Substitutions in a minibinder against a blue copper domain protein

The starting design is a 75-residue minibinder that sets two strands and two helices against a blue (type 1) copper domain-containing protein from Rhodospirillales. Every structure and outcome here is a computational prediction, with nothing measured at the bench.

Target sequence: MKYFGFKASTGAAALVAVGGLGAISAFASTSHVISQAEKAFSTKKMEVAVGDSITFVNDDKVKHNIVIKKMDVSSGIQKPGEKIDVLFDKNGKFKVRCGIHPKMKVTVVVK

Starting design: QFYFYEFFGGKLFYYSFDLPTVEQMYLEYLEEEAKKNGKPLPVEFTPEVMQNFMKNHMRKVMEEYAKDELEEEQQ

Predicted structure:
């Protein structure tokens, strides 16, 4: 009584019909980019899906870091040209800050 | 190394900075203050000056965070 169609592309609806909750290609997570330049993040707000990552790229000539207290993230020093990858695996709103430049922040909304 | 601790949600959260980074932060601070005062400030890299600078810097960091949390709780 259990079966899957051999045509997975047309079987996305069949996977739903089998009660395959989340059987869609939910593993295709996305990596987003936020640049840090002129002592600012490239955006003030970003929406991502649960399971997505953000790469924070220091495109500035000074050091920065990434601090996200609600996620217990403290990246350490991020030199010019360095990248920090952060996985967002829980829904919610997270303020991403620089502990070196306290007015630098971006809000990440994870849905 | 400079270490600062904060209790957040019943856990310790800490910040760590190496000396070259603190020197950068201090020079940036002096440049901003010089612009506000209209004159350059003396540059001193003594341990006492650096410790006092970092204490005040981290207080400002904590104040910015607390302000944002208060605004979110009003929703």
């Amino acid at each position: 009584m259990k079966y899957f169609g051999f045509k997975a592309s047309t079987g996305a609806a069949a996977l739903v019909a089998v009660g395959g909750l989340g059987a869609i290609s939910a593993f295709a997570s996305t990596s987003h980019v936020i640049s840090q330049a002129e002592k600012a993040f490239s955006t003030k707000k970003m929406e991502v899906a649960v399971g997505d990552s953000i790469t924070f790229v220091n495109d500035d000539k000074v050091k920065h870091n990434i601090v996200i207290k609600k996620m217990d993230v403290s990246s350490g020093i991020q030199k010019p040209g360095e990248k920090i990858d952060v996985l967002f695996d829980k829904n919610g709103k997270f303020k991403v800050r620089c502990g070196i430049h306290p007015k630098m922040k971006v809000t990440v909304v994870v849905k | 190394q400079f270490y600062f601790y904060e209790f957040f949600g019943g856990k310790l959260f800490y910040y760590s900075f190496d000396l070259p980074t603190v020197e950068q932060m201090y020079l940036e601070y002096l440049e901003e203050e010089a612009k506000k005062n209209g004159k350059p400030l003396p540059v001193e890299f003594t341990p006492e000056v650096m410790q006092n600078f970092m204490k005040n810097h981290m207080r400002k960091v904590m104040e910015e965070y607390a302000k944002d949390e208060l605004e979110e709780e009003q929703q």

On the binder's first strand, E6 and F8 meet target K69. On the second, F13 lies across target V67, K69 and D72 to S74, while Y15 touches target V67. Binder F17, T21, M25 and H57 surround target I100, and the second helix brings acidic side chains to target K95, R97 and K105. Below, residues belong to the binder unless marked as the target's, and each candidate is built from and compared with the best design so far.

D18T+Y65L reduces predicted binding. Y65, on the second helix, rests against target K69 and R97, whereas loop residue D18 only grazes target I77. Leucine may suit that charged patch poorly, but the candidate has no reliable pose and neither substitution is isolated.

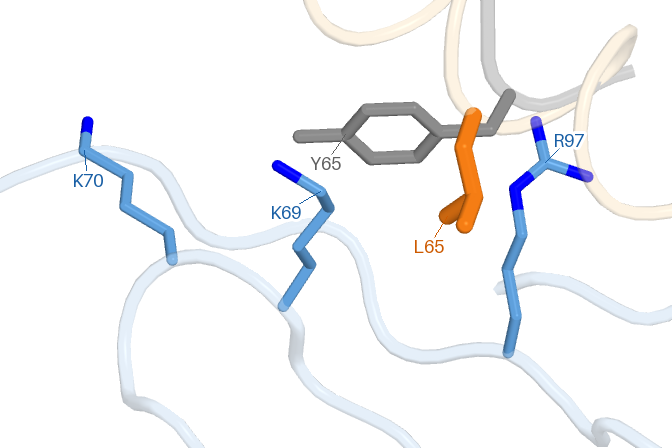
Y65L beside target K69, K70 and R97, with the old side chain gray, the new one orange and target residues blue. These views use one predicted model apiece and draw its polar contacts as dashes; the text follows the consensus of the predictions, so the two can differ.

With E6Q+Y14L+Q24N+M25F, the modelled interaction gets much weaker. E6Q removes the charge that pairs with target K69, Q24N shortens a side chain hydrogen-bonded to the backbone of target K63, and M25F adds bulk beside target I100. Any of these could contribute, and the new contacts are uncertain.

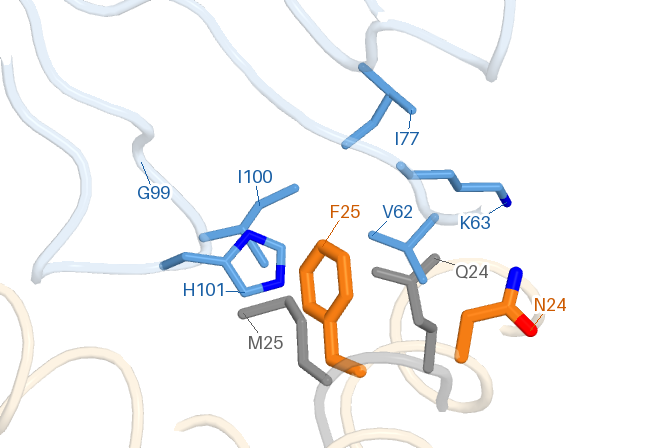
Q24N and M25F near target V62, K63, I77 and I100.

L19Y+V43P leaves predicted binding essentially unchanged and is not kept. Neither position, in the first helix and a loop respectively, holds a steady contact with the target before or after, which probably explains the tolerance.

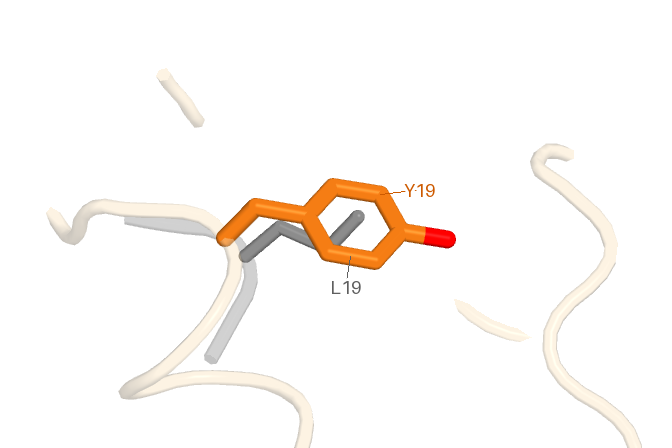
L19Y, with no target residue close enough to draw.

Predicted binding is sharply reduced by E28F+H57W+V61A+Q75E, and the binder cannot be placed with confidence. In the starting design, E28 pairs with target K39, H57 hydrogen-bonds to the backbone of target G99, and V61 leans on target P102. Large aromatics may disrupt the polar contacts, while alanine offers less packing surface.

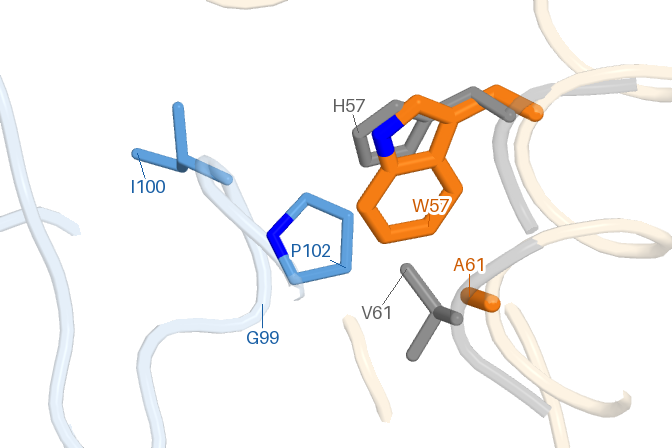
H57W and V61A laid onto the earlier pose, with target G99, I100 and P102.

For F17N+Q24E+Y65Q+Q75E, the modelled interaction stays about the same. The pose shifts, and E24 and E75 form salt bridges with target K63 and K93 respectively. Position 17 gives up its packing against target G99 and I100, and E6 and F8 lose target K69. Gains and losses appear to cancel, and the candidate is set aside.

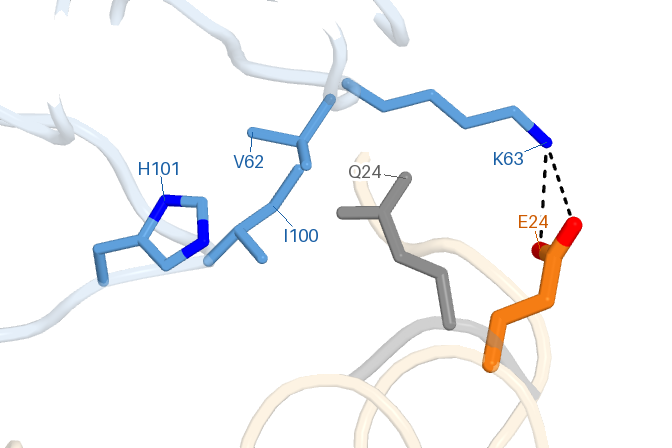
Q24E with target V62, K63, I100 and H101.

K60Q+Y65D makes no clear difference to predicted binding. D65 forms salt bridges with target K69 and R97, and Q60 brushes target P102, while D68 stops packing against target R97. New salt bridges evidently do not guarantee a gain, and the starting design stays.

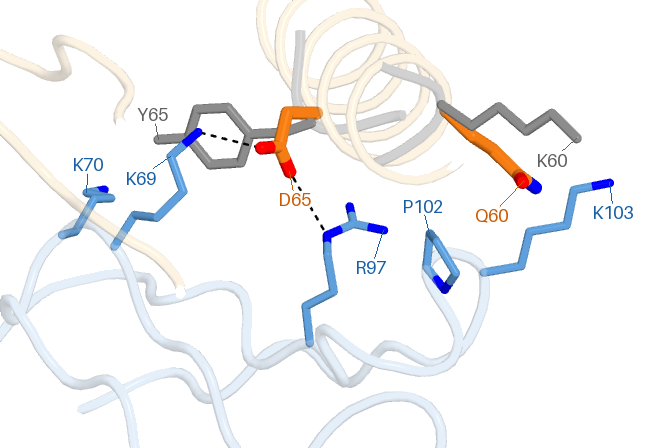
Y65D and K60Q near target K69, R97 and P102.

After K11N+T21I, the modelled interaction gets weaker. K11 only skims target D72, but T21, on the first helix, nestles among target K63, I77 and I100. Isoleucine is larger and lacks a hydroxyl, so it may fit poorly, though no dependable pose confirms this.

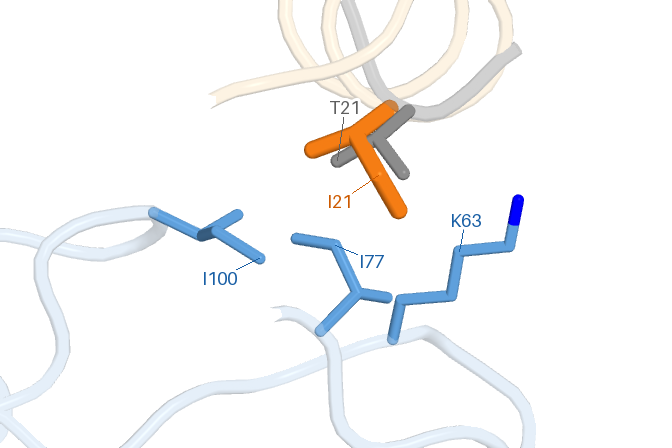
T21I laid onto the earlier pose, with target K63, I77 and I100.

F8T+T21L reduces predicted binding and leaves the pose uncertain. Threonine at 8 removes the ring lying against target K69 and K70. Position 21 again receives a larger hydrophobic residue, hinting that this site prefers something small and polar, although both tests include another substitution.

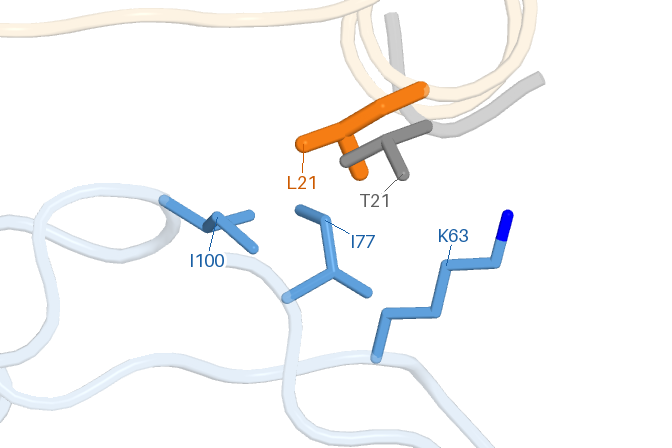
T21L among target K63, I77 and I100.

With S16K+Y65E, predicted binding is improved, and this becomes the best design so far. S16 had only slight contact with target I77, whereas K16 hydrogen-bonds to the backbone of target S74. E65 keeps the packing against target K69 and R97 and adds a salt bridge to that lysine. Glutamate plausibly combines reach with complementary charge, but since aspartate also formed salt bridges without a gain, K16 may matter as much.

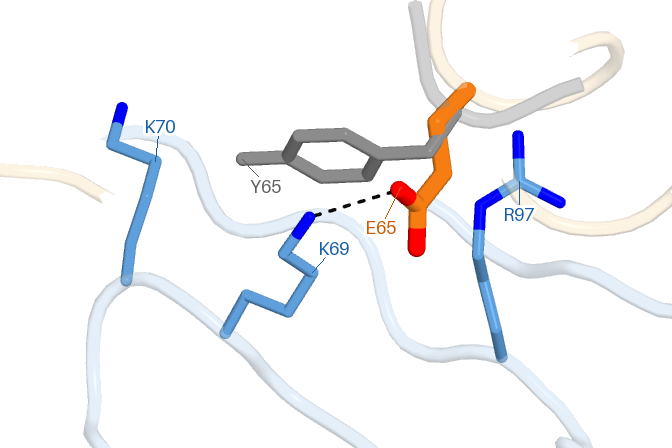
Y65E beside target K69, K70 and R97.

Y14P+N52E makes the modelled interaction much stronger, and both substitutions are carried forward. P14, on the second strand, retains tyrosine's backbone hydrogen bond to target S74, and K16 now also rests on target G76. Position 52 has no steady target contact in either form. Proline may hold the backbone in a suitable shape, but the contacts alone do not explain so large a gain.

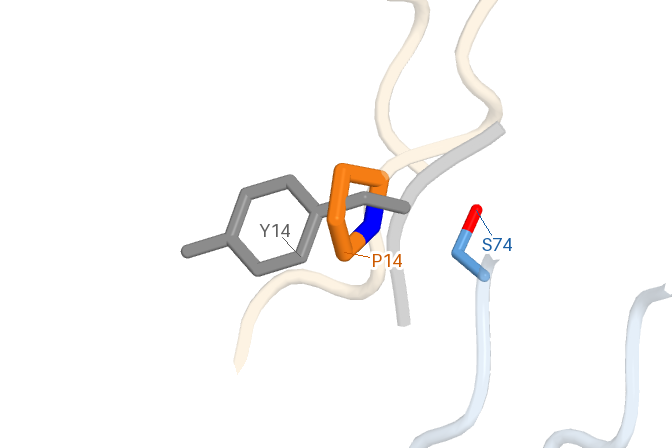
Y14P beside target S74, with the old binder laid onto the new pose.

F8Y+P20I+E28R+E73L improves predicted binding and becomes the best design so far. Y8 preserves the aromatic packing against target K69 and K70, I20 grazes target K63 as proline did, and L73 stays out of contact. E28 has no steady partner by this stage, and R28 puts a like charge near target K39. A new hydrogen bond from Q24 to target K63 may help, but no single substitution can be credited.

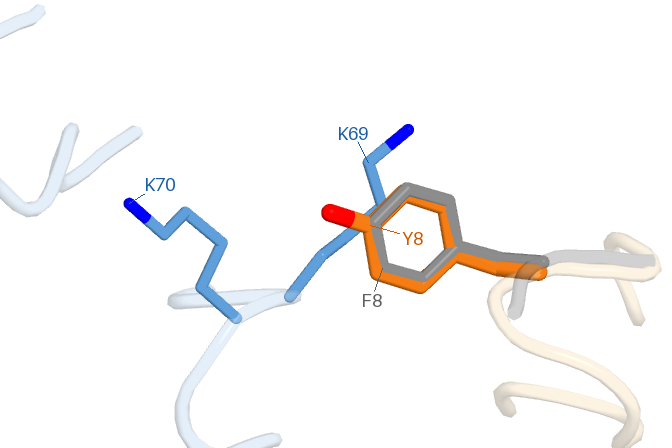
F8Y against target K69 and K70.

Under E6G+M25F, predicted binding is greatly reduced, with no trustworthy pose. Glycine removes the salt bridge to target K69 and may loosen the first strand, while a rigid ring replaces flexible methionine against target I100. These two positions also changed together in an earlier candidate, so their effects remain entangled.

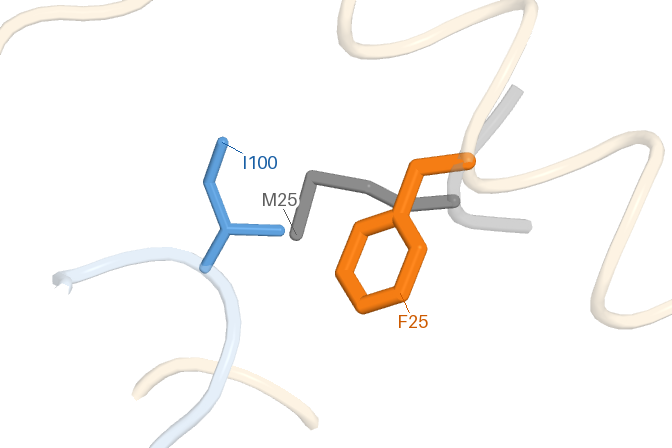
M25F next to target I100.

E64Q+E72I leaves the modelled interaction roughly level and is not adopted. On the second helix, Q64 lies against target P102 and K103 just as glutamate did. I72 gives up the salt bridge to target K95, suggesting that this pairing near the helix end is dispensable.

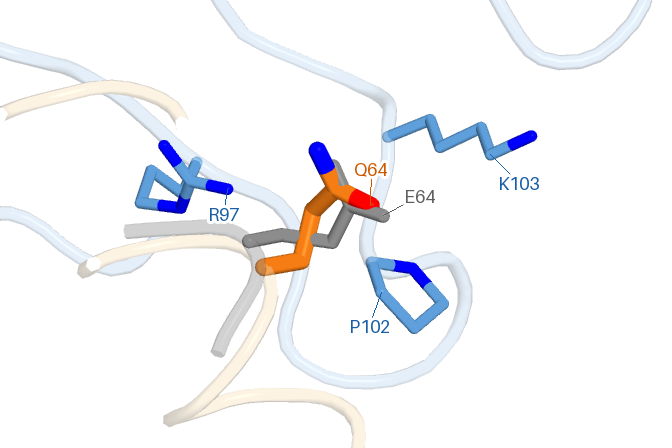
E64Q with target R97, P102 and K103.

With F13E+F17T, the modelled interaction gets far weaker, and the binder's placement is unclear. The second strand loses the ring spread over target V67, K69 and D72 to S74, plus the ring on target G99 and I100. An earlier candidate tolerated losing F17, so suspicion falls on E13, which would put a charge near hydrophobic target V67 and acidic target D72.

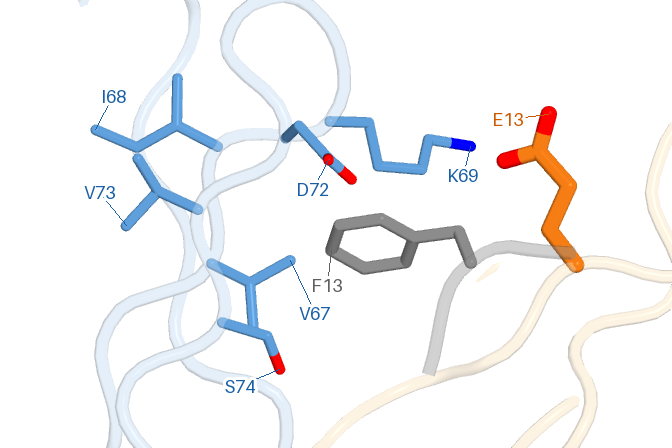
F13E laid onto the earlier pose, with target V67, K69, D72, V73 and S74.

E6Y+Y8S+D18N+E72Q strongly reduces predicted binding. No reliable pose emerges, but the first strand loses both the acid and the ring that engage target K69. That seems a likelier cause than neutralizing E72, whose salt bridge appeared expendable.

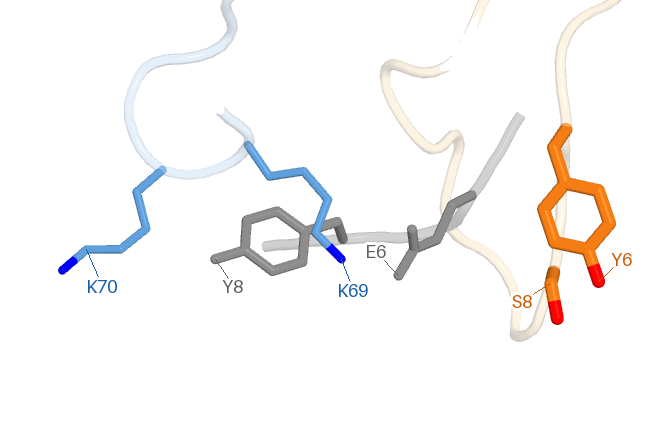
E6Y and Y8S laid onto the earlier pose, with target K69 and K70.

For P14K+D18I, the modelled interaction is much weaker and the new contacts are unresolved. Lysine removes proline's constraint at the backbone hydrogen bond to target S74, and isoleucine replaces a loop aspartate at the edge of target I77. Altered backbone preferences at either position could be responsible.

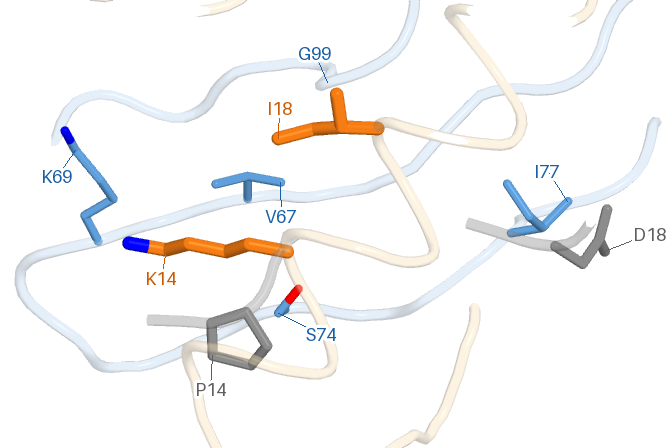
P14K and D18I laid onto the earlier pose, with target V67, S74 and I77.

H57M+E65Y reduces predicted binding, and the pose shifts. M57 loses histidine's hydrogen bond to target G99 and its packing against target I100 and P102, and F17 also loses its packing nearby. Y65 trades the salt bridge with target K69 for contact with target P102 and a hydrogen bond to the backbone of target C98, apparently too little to compensate.

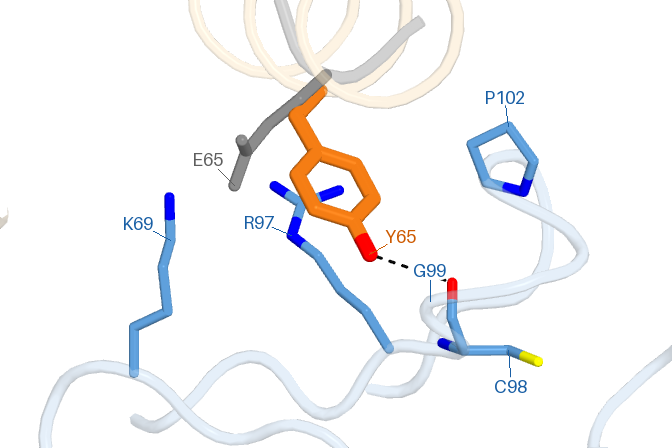
E65Y with target K69, R97, C98 and P102, the old binder laid onto the new pose.

Y15V+M25V leaves predicted binding far lower, without a dependable pose. Y15 covers target V67 and M25 reaches target I100. Valine is hydrophobic but probably too short to maintain one or both contacts.

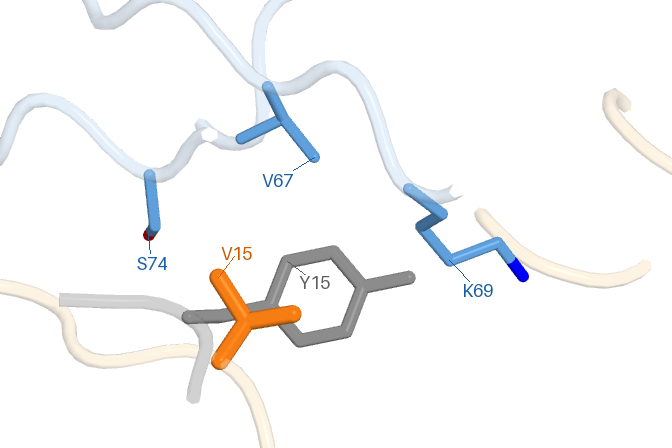
Y15V laid onto the earlier pose, with target V67, K69 and S74.

The best design overall carries F8Y+Y14P+S16K+P20I+E28R+N52E+Y65E+E73L. Its interface is confidently modelled, and its predicted binding is greatly improved over the start.

Final design: QFYFYEFYGGKLFPYKFDLITVEQMYLRYLEEEAKKNGKPLPVEFTPEVMQEFMKNHMRKVMEEEAKDELEELQQ

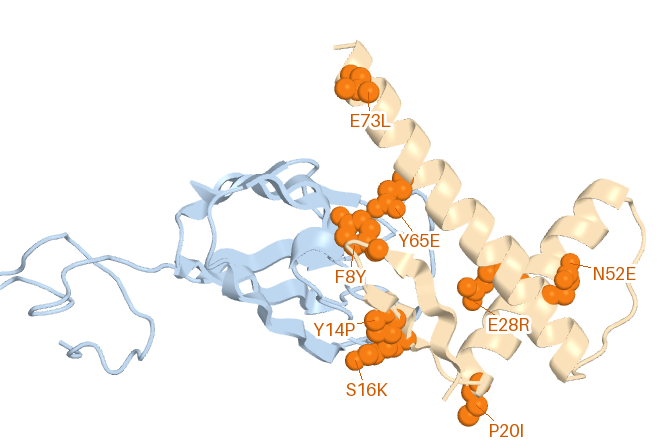
The final complex, with the target pale blue, the binder pale orange and side chains that differ from the start as orange spheres.

Against this target, the predictions favor aromatic F13 and Y15 over target V67, with P14 and K16 alongside target S74 and G76. Around target K69, they favor glutamates at 6 and 65 and an aromatic ring at 8. Near target K63 and the stretch from G99 to P102, they favor small, polar T21, flexible M25 and hydrogen-bonding H57. D68 pairs with target R97 and K105, while the charges at 64 and 72 appear optional.

The predictions disfavor charging position 13, shrinking 8 or 15, removing the acid at 6, enlarging 21, or replacing P14, M25 or H57. Because every candidate combines substitutions, each of these preferences remains an inference.